Interviewer: What surface of the target does this minibinder cover?

Designer: It covers a hydrophobic patch of strands and helices, edged by loops and charged side chains, on an XRE family transcriptional regulator from unclassified Caudoviricetes. All structures and binding effects here come from computation, not measurement.

Interviewer: The target sequence is: MTKKHNIKIELEEMMWKRRIKSVNQLSKMTGLARTTITRILKGEAEQISFETLEKLCDVLQCDVADLIVRRKDEVS

The 91-residue starting binder is: DDEEFEKELERIRRERQEAKEEFKELIKSGKLTENEIEILALLLSLAGSELKKIDREIASGKKDSARIKRRLKLLKQIIDTLKKFIEDAES

Predicted starting complex, target first:
Amino acid sequence: MTKKHNIKIELEEMMWKRRIKSVNQLSKMTGLARTTITRILKGEAEQISFETLEKLCDVLQCDVADLIVRRKDEVS
Amino acid sequence: DDEEFEKELERIRRERQEAKEEFKELIKSGKLTENEIEILALLLSLAGSELKKIDREIASGKKDSARIKRRLKLLKQIIDTLKKFIEDAES
């Protein structure tokens, strides 16, 4: 399958804040493919494009720093 | 108006280059986790690719001021996020 990614995108939390309850709803609002959104939600996104970030930030009314966050330290 | 765009672009280019140099120093010093390296590399790549696209749009003589302003806003956020990660890693 796809390899595990270290980048965490806080998409689910931002969707909750905007009362966006489904991938389909977000897809229609952003114009992004459902598979793109699903991969981000599952933590399987290997990369994220500038266009994807722009659309997400615009629709969710958030900053890049709200979406791209450091993974929590699990080792200590 | 156009002069303001060029000044903002130049500032963003300079700040991205400075962040890239700092990123290289942090790698050399071993202060970054793999997660931090991946995030910083992603942010540097996103900013660099978008700056090249904007440069080409300007060179073609077809400027859409509203689109470029929106892209500059996100570019600034990417650069600010880069700086925050670098600052956190240095502490």

Where do the binder changes Glu38Lys and Ile39His lead?

Designer: Both sit in helix 2, where Glu38 rests on target Ile7 and Ile39 grazes target Ile7, Ile68, Val69 and Arg70. Predicted binding is greatly improved, and this becomes the parent sequence, the base for further changes. His39 now lies against Ile7, Lys38 brushes target Glu46, and binder Asn35 and Glu36 gain contacts along the target's first strand. A positive charge may suit the area around Glu46, though neither change is tested alone.

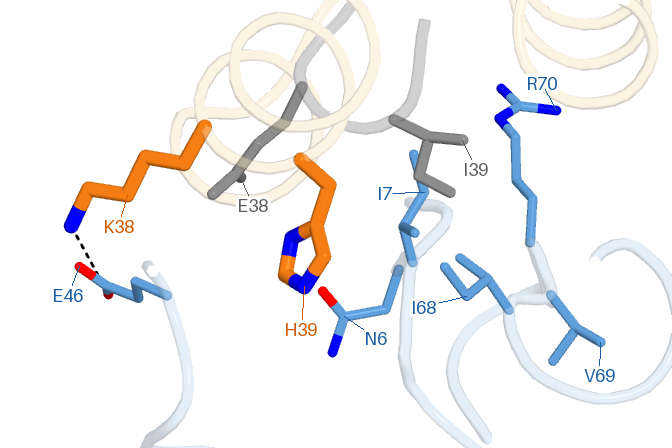
Ile39His and Glu38Lys near target Ile7 and Glu46, with old side chains gray, new ones orange and target residues blue. Only one of the repeated predictions is pictured each time, with dashes for its possible hydrogen bonds; only those that persist from model to model count as bonds in the text.

Interviewer: What about Leu40Ile, Leu42Ile, Arg71Pro and Leu74Ile?

Designer: Leu40 touches target Ile7, and Leu42 target Gln47 and Ile48. In helix 3, Arg71 and Leu74 both meet target Phe50 and Glu54. The design ranks far lower, with no reliable placement on the target. Proline, lacking a backbone hydrogen bond donor, may disrupt helix 3.

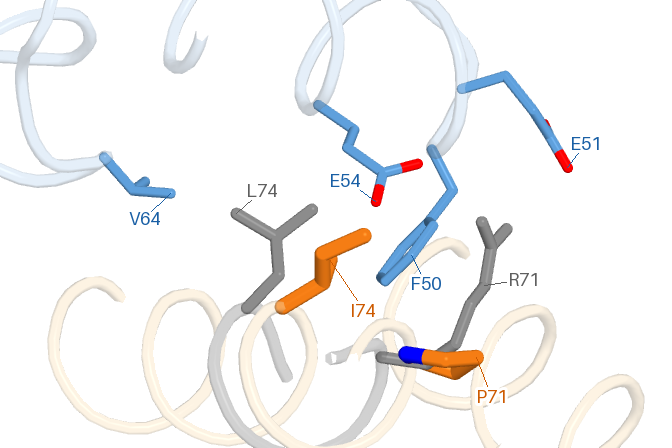
Leu74Ile and Arg71Pro, overlaid on the parent's pose, near target Phe50 and Glu54.

Interviewer: And Asn35Ser with Leu46Val?

Designer: In helix 2, Asn35 hydrogen-bonds to target Asn6 and the Ile7 backbone, while Leu46 covers target Ile48, Ser49 and Phe50. The pair comes out ahead in the prediction and is kept. Ser35 preserves both bonds, and Val46 touches only Phe50. Binder Thr33 gains a hydrogen bond to the target backbone at His5, and Lys38 gains them at Gly43 and Ala45. Perhaps smaller side chains let the helix settle better.

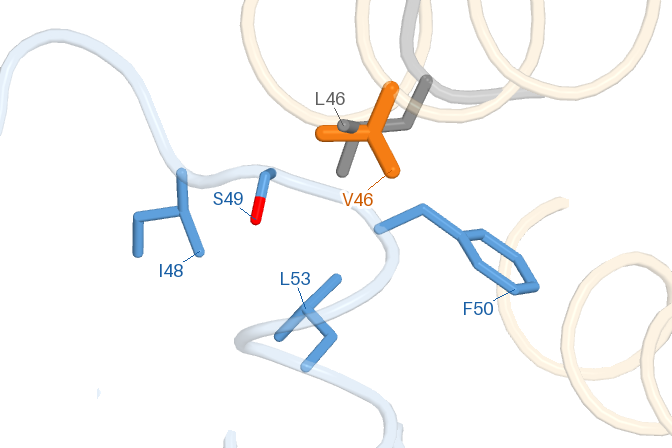
Leu46Val beside target Ile48, Ser49, Phe50 and Leu53.

Interviewer: How do Phe5His, Leu42Met, Asp64Glu and Glu90Met fare?

Designer: Only Leu42 has steady contacts, with target Gln47 and Ile48. The design ranks higher, so all four join the parent sequence. Met42 keeps those partners, and binder Lys38 settles against target Glu46. Flexible methionine may fit better, but the other changes could also contribute.

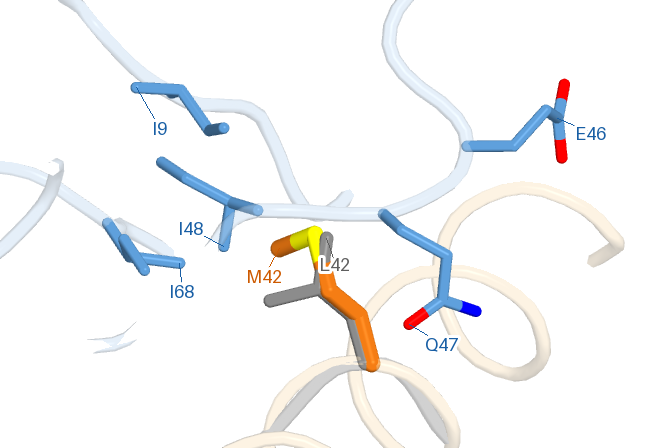
Leu42Met beside target Glu46, Gln47 and Ile48.

Interviewer: What happens with Glu36Leu, Lys38Arg, Glu50Asp and Ala89Tyr?

Designer: Glu36 forms a salt bridge with target Arg70, which Ala89 grazes. Lys38 bonds to the target's loop backbone, and Glu50 touches target Phe50. The calculation strongly disfavors this design and finds no dependable complex. Disturbing the salt bridge and loop bonds may be responsible.

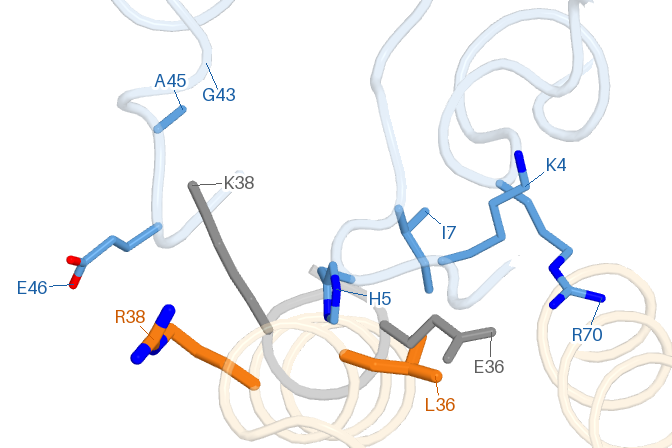
Lys38Arg and Glu36Leu with target Gly43, Ala45 and Arg70.

Interviewer: And Ser35Gly, Glu36Asp, Met42Glu and Asp88Glu?

Designer: Ser35 bonds to target Asn6 and Ile7, and Met42 covers target Gln47 and Ile48. Glu36 pairs with target Arg70, which Asp88 brushes. Predicted binding is sharply reduced. Asp36 keeps the salt bridge, but Gly35 loses its contacts, Glu42 leaves Ile48, and binder Thr33 and Lys38 lose their backbone bonds. Glycine may loosen the helix, and a charge probably suits Ile48 poorly.

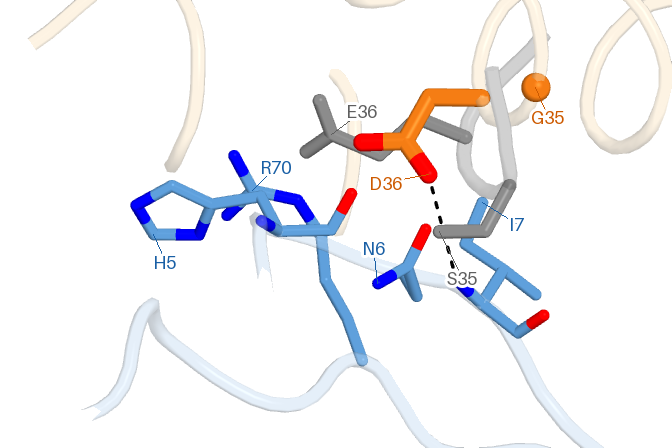
Glu36Asp and Ser35Gly near target Asn6, Ile7 and Arg70.

Interviewer: What of Glu36His, His39Lys, Met42Leu and Thr81Phe?

Designer: Glu36 and Met42 have those same partners. His39 bonds to the target's Ile7 backbone and lies along Ile7, Lys8 and Ile9, while Thr81 touches target Val64. By the model, this design is far less likely to bind, and its placement is uncertain. Lost strand contacts or crowding by Phe81 could explain it.

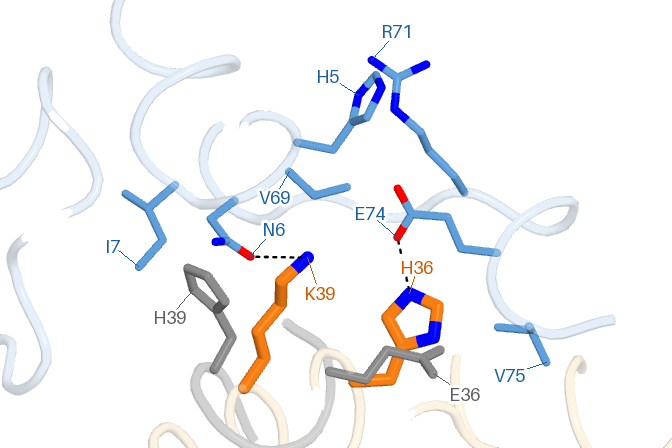
His39Lys and Glu36His with target His5, Asn6 and Ile7.

Interviewer: Suppose the changes are Glu36Arg, Met42Phe, Gln77His and Phe85Leu?

Designer: Besides the Glu36 and Met42 contacts, these involve Gln77, which hydrogen-bonds to target Asp63 and the Val64 backbone, and Phe85, nestled among target Ile7, Ile68, Val69 and Arg70. The design falls far behind in the prediction, without a trustworthy arrangement. Repulsion between binder Arg36 and target Arg70 is one possible cause.

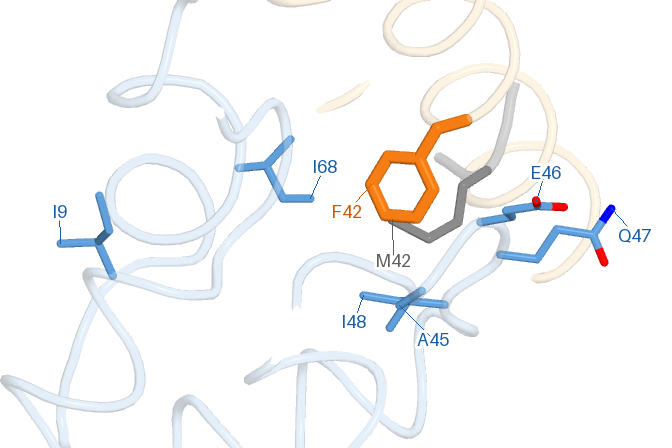
Met42Phe with target Ile9, Gln47 and Ile48.

Interviewer: How about Val46Ala, Ile79Val, Ile86Leu and Asp88Glu?

Designer: Val46 touches target Ser49 and Phe50, Asp88 grazes target Arg70, and neither isoleucine has a steady partner. Predicted binding is essentially unchanged, so the parent sequence stays. Ala46 makes only glancing contacts, while Glu88 forms a salt bridge with Arg70. Small losses and gains may cancel.

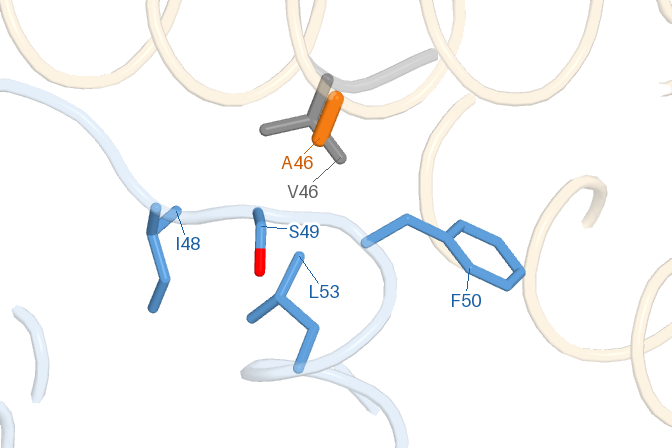
Val46Ala beside target Ile48, Ser49 and Phe50.

Interviewer: And Ser45Gly with Glu50Gln?

Designer: Ser45 hydrogen-bonds to target Gln47, and Glu50 leans on target Phe50. This design ranks lower. Gln50 still reaches Phe50, but binder Leu75 no longer does, and Gly45 makes no steady contact. Glycine's flexibility within helix 2, or the lost charge, may be the cost.

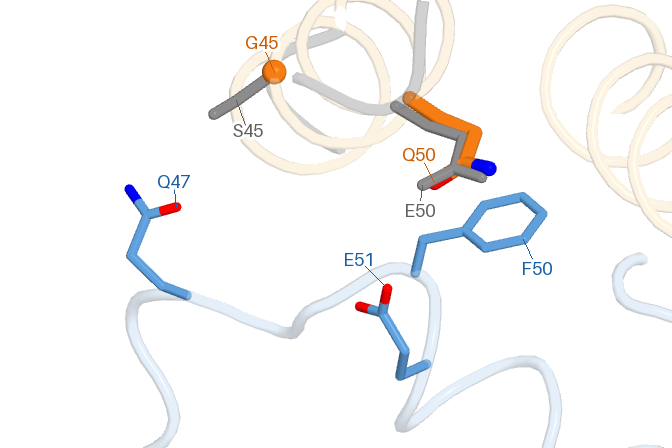
Glu50Gln and Ser45Gly near target Gln47, Phe50 and Glu51.

Interviewer: What do Asp1Ser, Ser29Gln, Ile58Leu and Arg71Lys do?

Designer: Only Arg71 steadily touches the target, at Phe50. The design ranks about level and is not kept. Lys71 holds that contact, probably because it also has a long hydrocarbon stem.

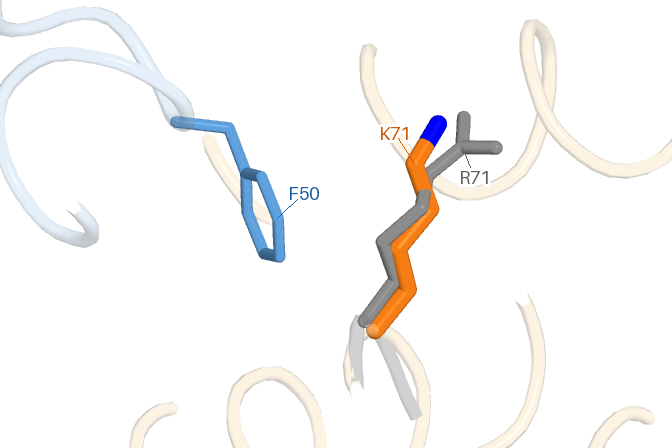
Arg71Lys beside target Phe50.

Interviewer: And Leu40Ile with Ala41Arg?

Designer: Leu40 meets target Ile7, while Ala41 has no lasting contact. The calculation has no real preference, and the parent sequence stands. Ile40 still meets Ile7 and Arg41 finds no partner, which suggests Leu40Ile was not the main problem when it accompanied the proline.

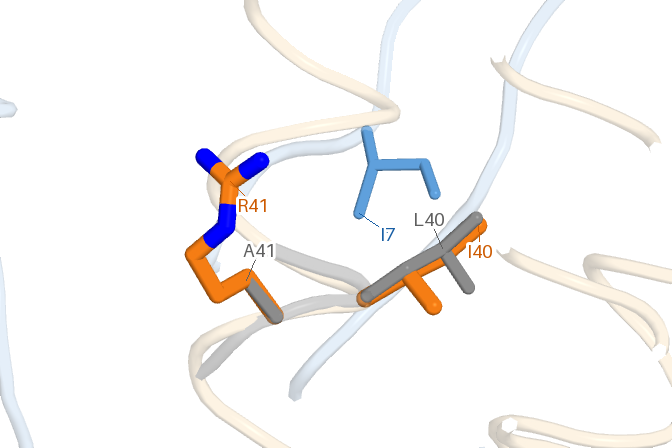
Leu40Ile and Ala41Arg with target Ile7.

Interviewer: Where do Glu36Thr, Lys38Glu, Glu50Gln and Leu75Lys land?

Designer: Glu36 pairs with target Arg70, Lys38 holds the loop bearing target Glu46, and Glu50 and Leu75 touch target Phe50. Predicted binding is greatly reduced, with no clear binding position. Glu38 may repel Glu46, and Lys75 may bring an unwelcome charge to Phe50.

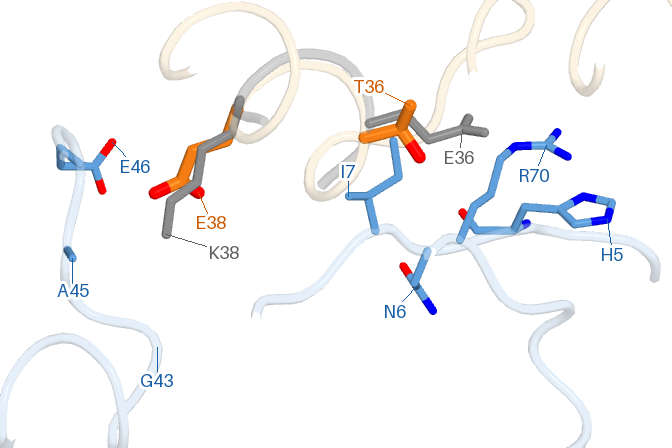
Lys38Glu and Glu36Thr, overlaid on the parent's pose, near target Glu46 and Arg70.

Interviewer: What about Glu36Leu, Lys38Arg, Leu40Ile and Leu75Ser?

Designer: In order, the old residues meet target Arg70, the Glu46 loop, Ile7 and Phe50. The design ranks far lower. Leu36 touches Ile7 but forms no salt bridge, Arg38 and Ile40 lack steady contacts, and Ser75 only skims Phe50. Binder Thr33 and Ser35 lose hydrogen bonds too, so that end of helix 2 seems to loosen. New salt bridges to target Glu54 do not compensate.

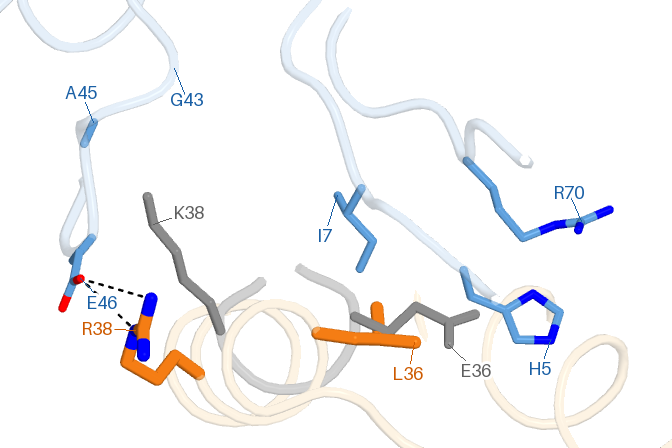
Glu36Leu and Lys38Arg with target Ile7, Glu46 and Arg70.

Interviewer: And Leu74Met with Phe85Asn?

Designer: Leu74 touches target Phe50 and Glu54, and Phe85 spans target Ile7, Ile68, Val69 and Arg70. The pair comes out behind in the prediction. Met74 adds target Leu53 and Val64, but Asn85 gives up Ile68 and Val69. A small polar residue probably covers that hydrophobic surface poorly.

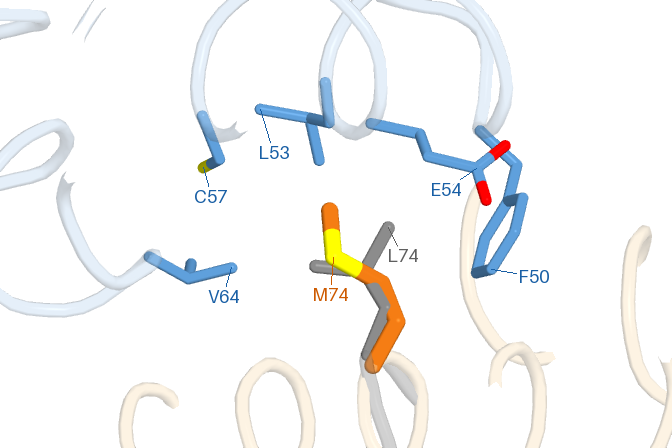
Leu74Met among target Phe50, Leu53, Glu54 and Val64.

Interviewer: How do Ser45Asn and Asp88Glu compare?

Designer: Ser45 bonds to target Gln47, and Asp88 brushes target Arg70. Predicted binding is about unchanged, and neither is kept. Asn45 loses the bond while Glu88 pairs with Arg70, so either these effects offset or both are minor.

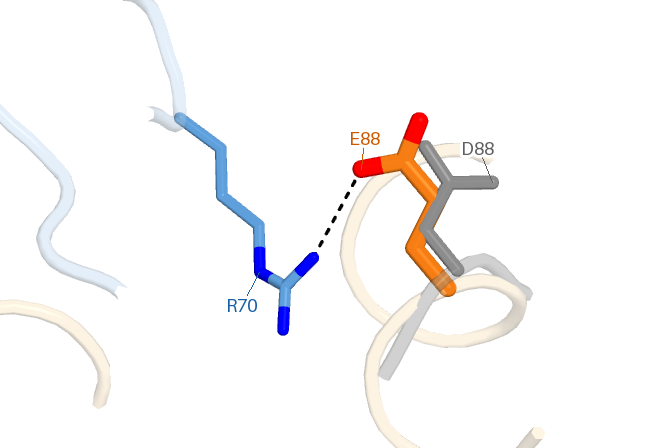
Asp88Glu beside target Arg70.

Interviewer: And Ser60Ala with Ile79Val?

Designer: Neither helical position steadily contacts the target. By the model, binding is about equally likely, and the parent sequence remains. The new residues also lack partners, and binder Leu75 slips off target Phe50 at no apparent cost.

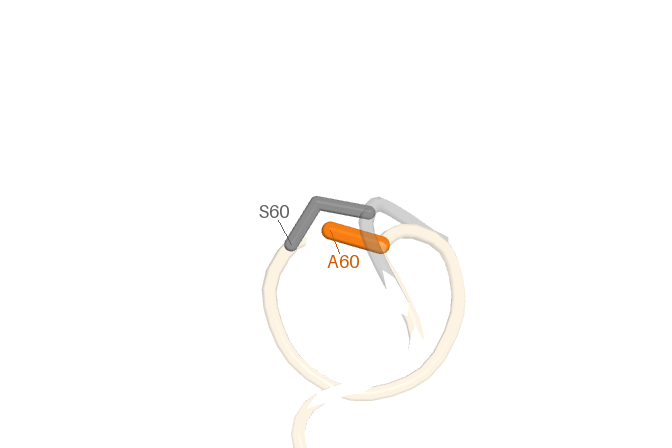
Ser60Ala, with no target residue near enough to draw.

Interviewer: What comes of Thr33Ser with Asp88Glu?

Designer: Thr33, in a loop, touches target Lys4 and bonds to the His5 backbone, while Asp88 grazes target Arg70. The design ranks about the same and is set aside. Ser33 keeps the bond without touching Lys4, suggesting threonine's methyl group is dispensable. The Glu88 salt bridge again brings no clear gain.

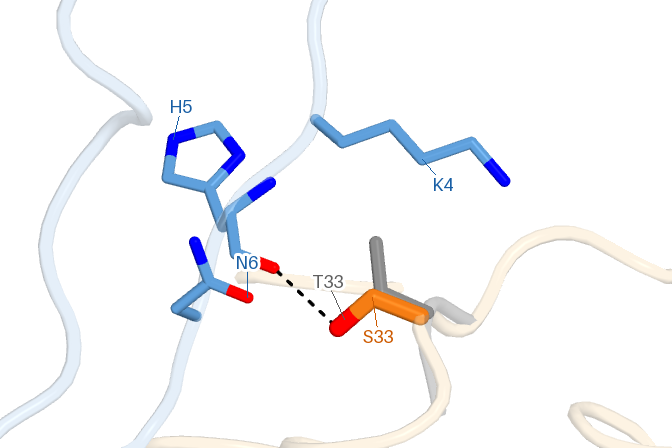
Thr33Ser beside target Lys4, His5 and Asn6.

Interviewer: And Leu75Gln with Phe85Met?

Designer: Leu75 rests on target Phe50, and Phe85 on target Ile7, Ile68, Val69 and Arg70. The pair is strongly disfavored by the calculation. Both replacements keep those partners, so their own contacts do not explain it. Binder Thr33 and Ser35 lose bonds to target His5 and Asn6, possibly reflecting a shift in how the binder sits.

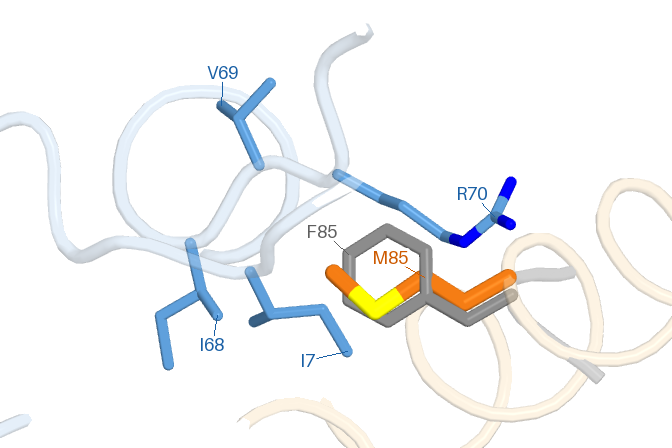
Phe85Met among target Ile7, Ile68, Val69 and Arg70.

Interviewer: Which design is best overall?

Designer: The one carrying Phe5His, Asn35Ser, Glu38Lys, Ile39His, Leu42Met, Leu46Val, Asp64Glu and Glu90Met. It ranks far higher than the start, with a confidently predicted interface. Its sequence is: DDEEHEKELERIRRERQEAKEEFKELIKSGKLTESEIKHLAMLLSVAGSELKKIDREIASGKKESARIKRRLKLLKQIIDTLKKFIEDAMS

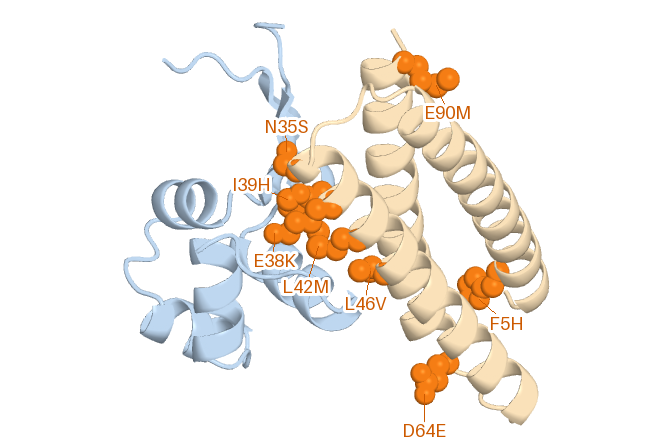
The final complex, with the target pale blue, the binder pale orange and side chains that differ from the start as orange spheres.

Interviewer: So what does this target want from a binder?

Designer: The predictions favor hydrogen bonds along the target's first strand, from small hydroxyl residues at binder positions 33 and 35 and histidine at 39. They favor Lys38 reaching the target's Gly43 to Glu46 loop, and Glu36 facing target Arg70. Every design replacing Glu36 ranks far lower, though always with other changes alongside.

Over the hydrophobic patch, they favor binder Met42 on target Ile48, a compact Val46 with Leu74, Leu75 and Ile78 around target Phe50, and aromatic Phe85 across target Ile7, Ile68 and Val69. Binder Gln77 adds hydrogen bonds at target Asp63 and Val64. Conservative changes at binder positions 33, 40 and 71 appear tolerated. The predictions disfavor designs with proline or glycine in the contacting helices, acids at 38 or 42, or polar residues at 75 or 85, although each of these lessons is inferred from changes made together.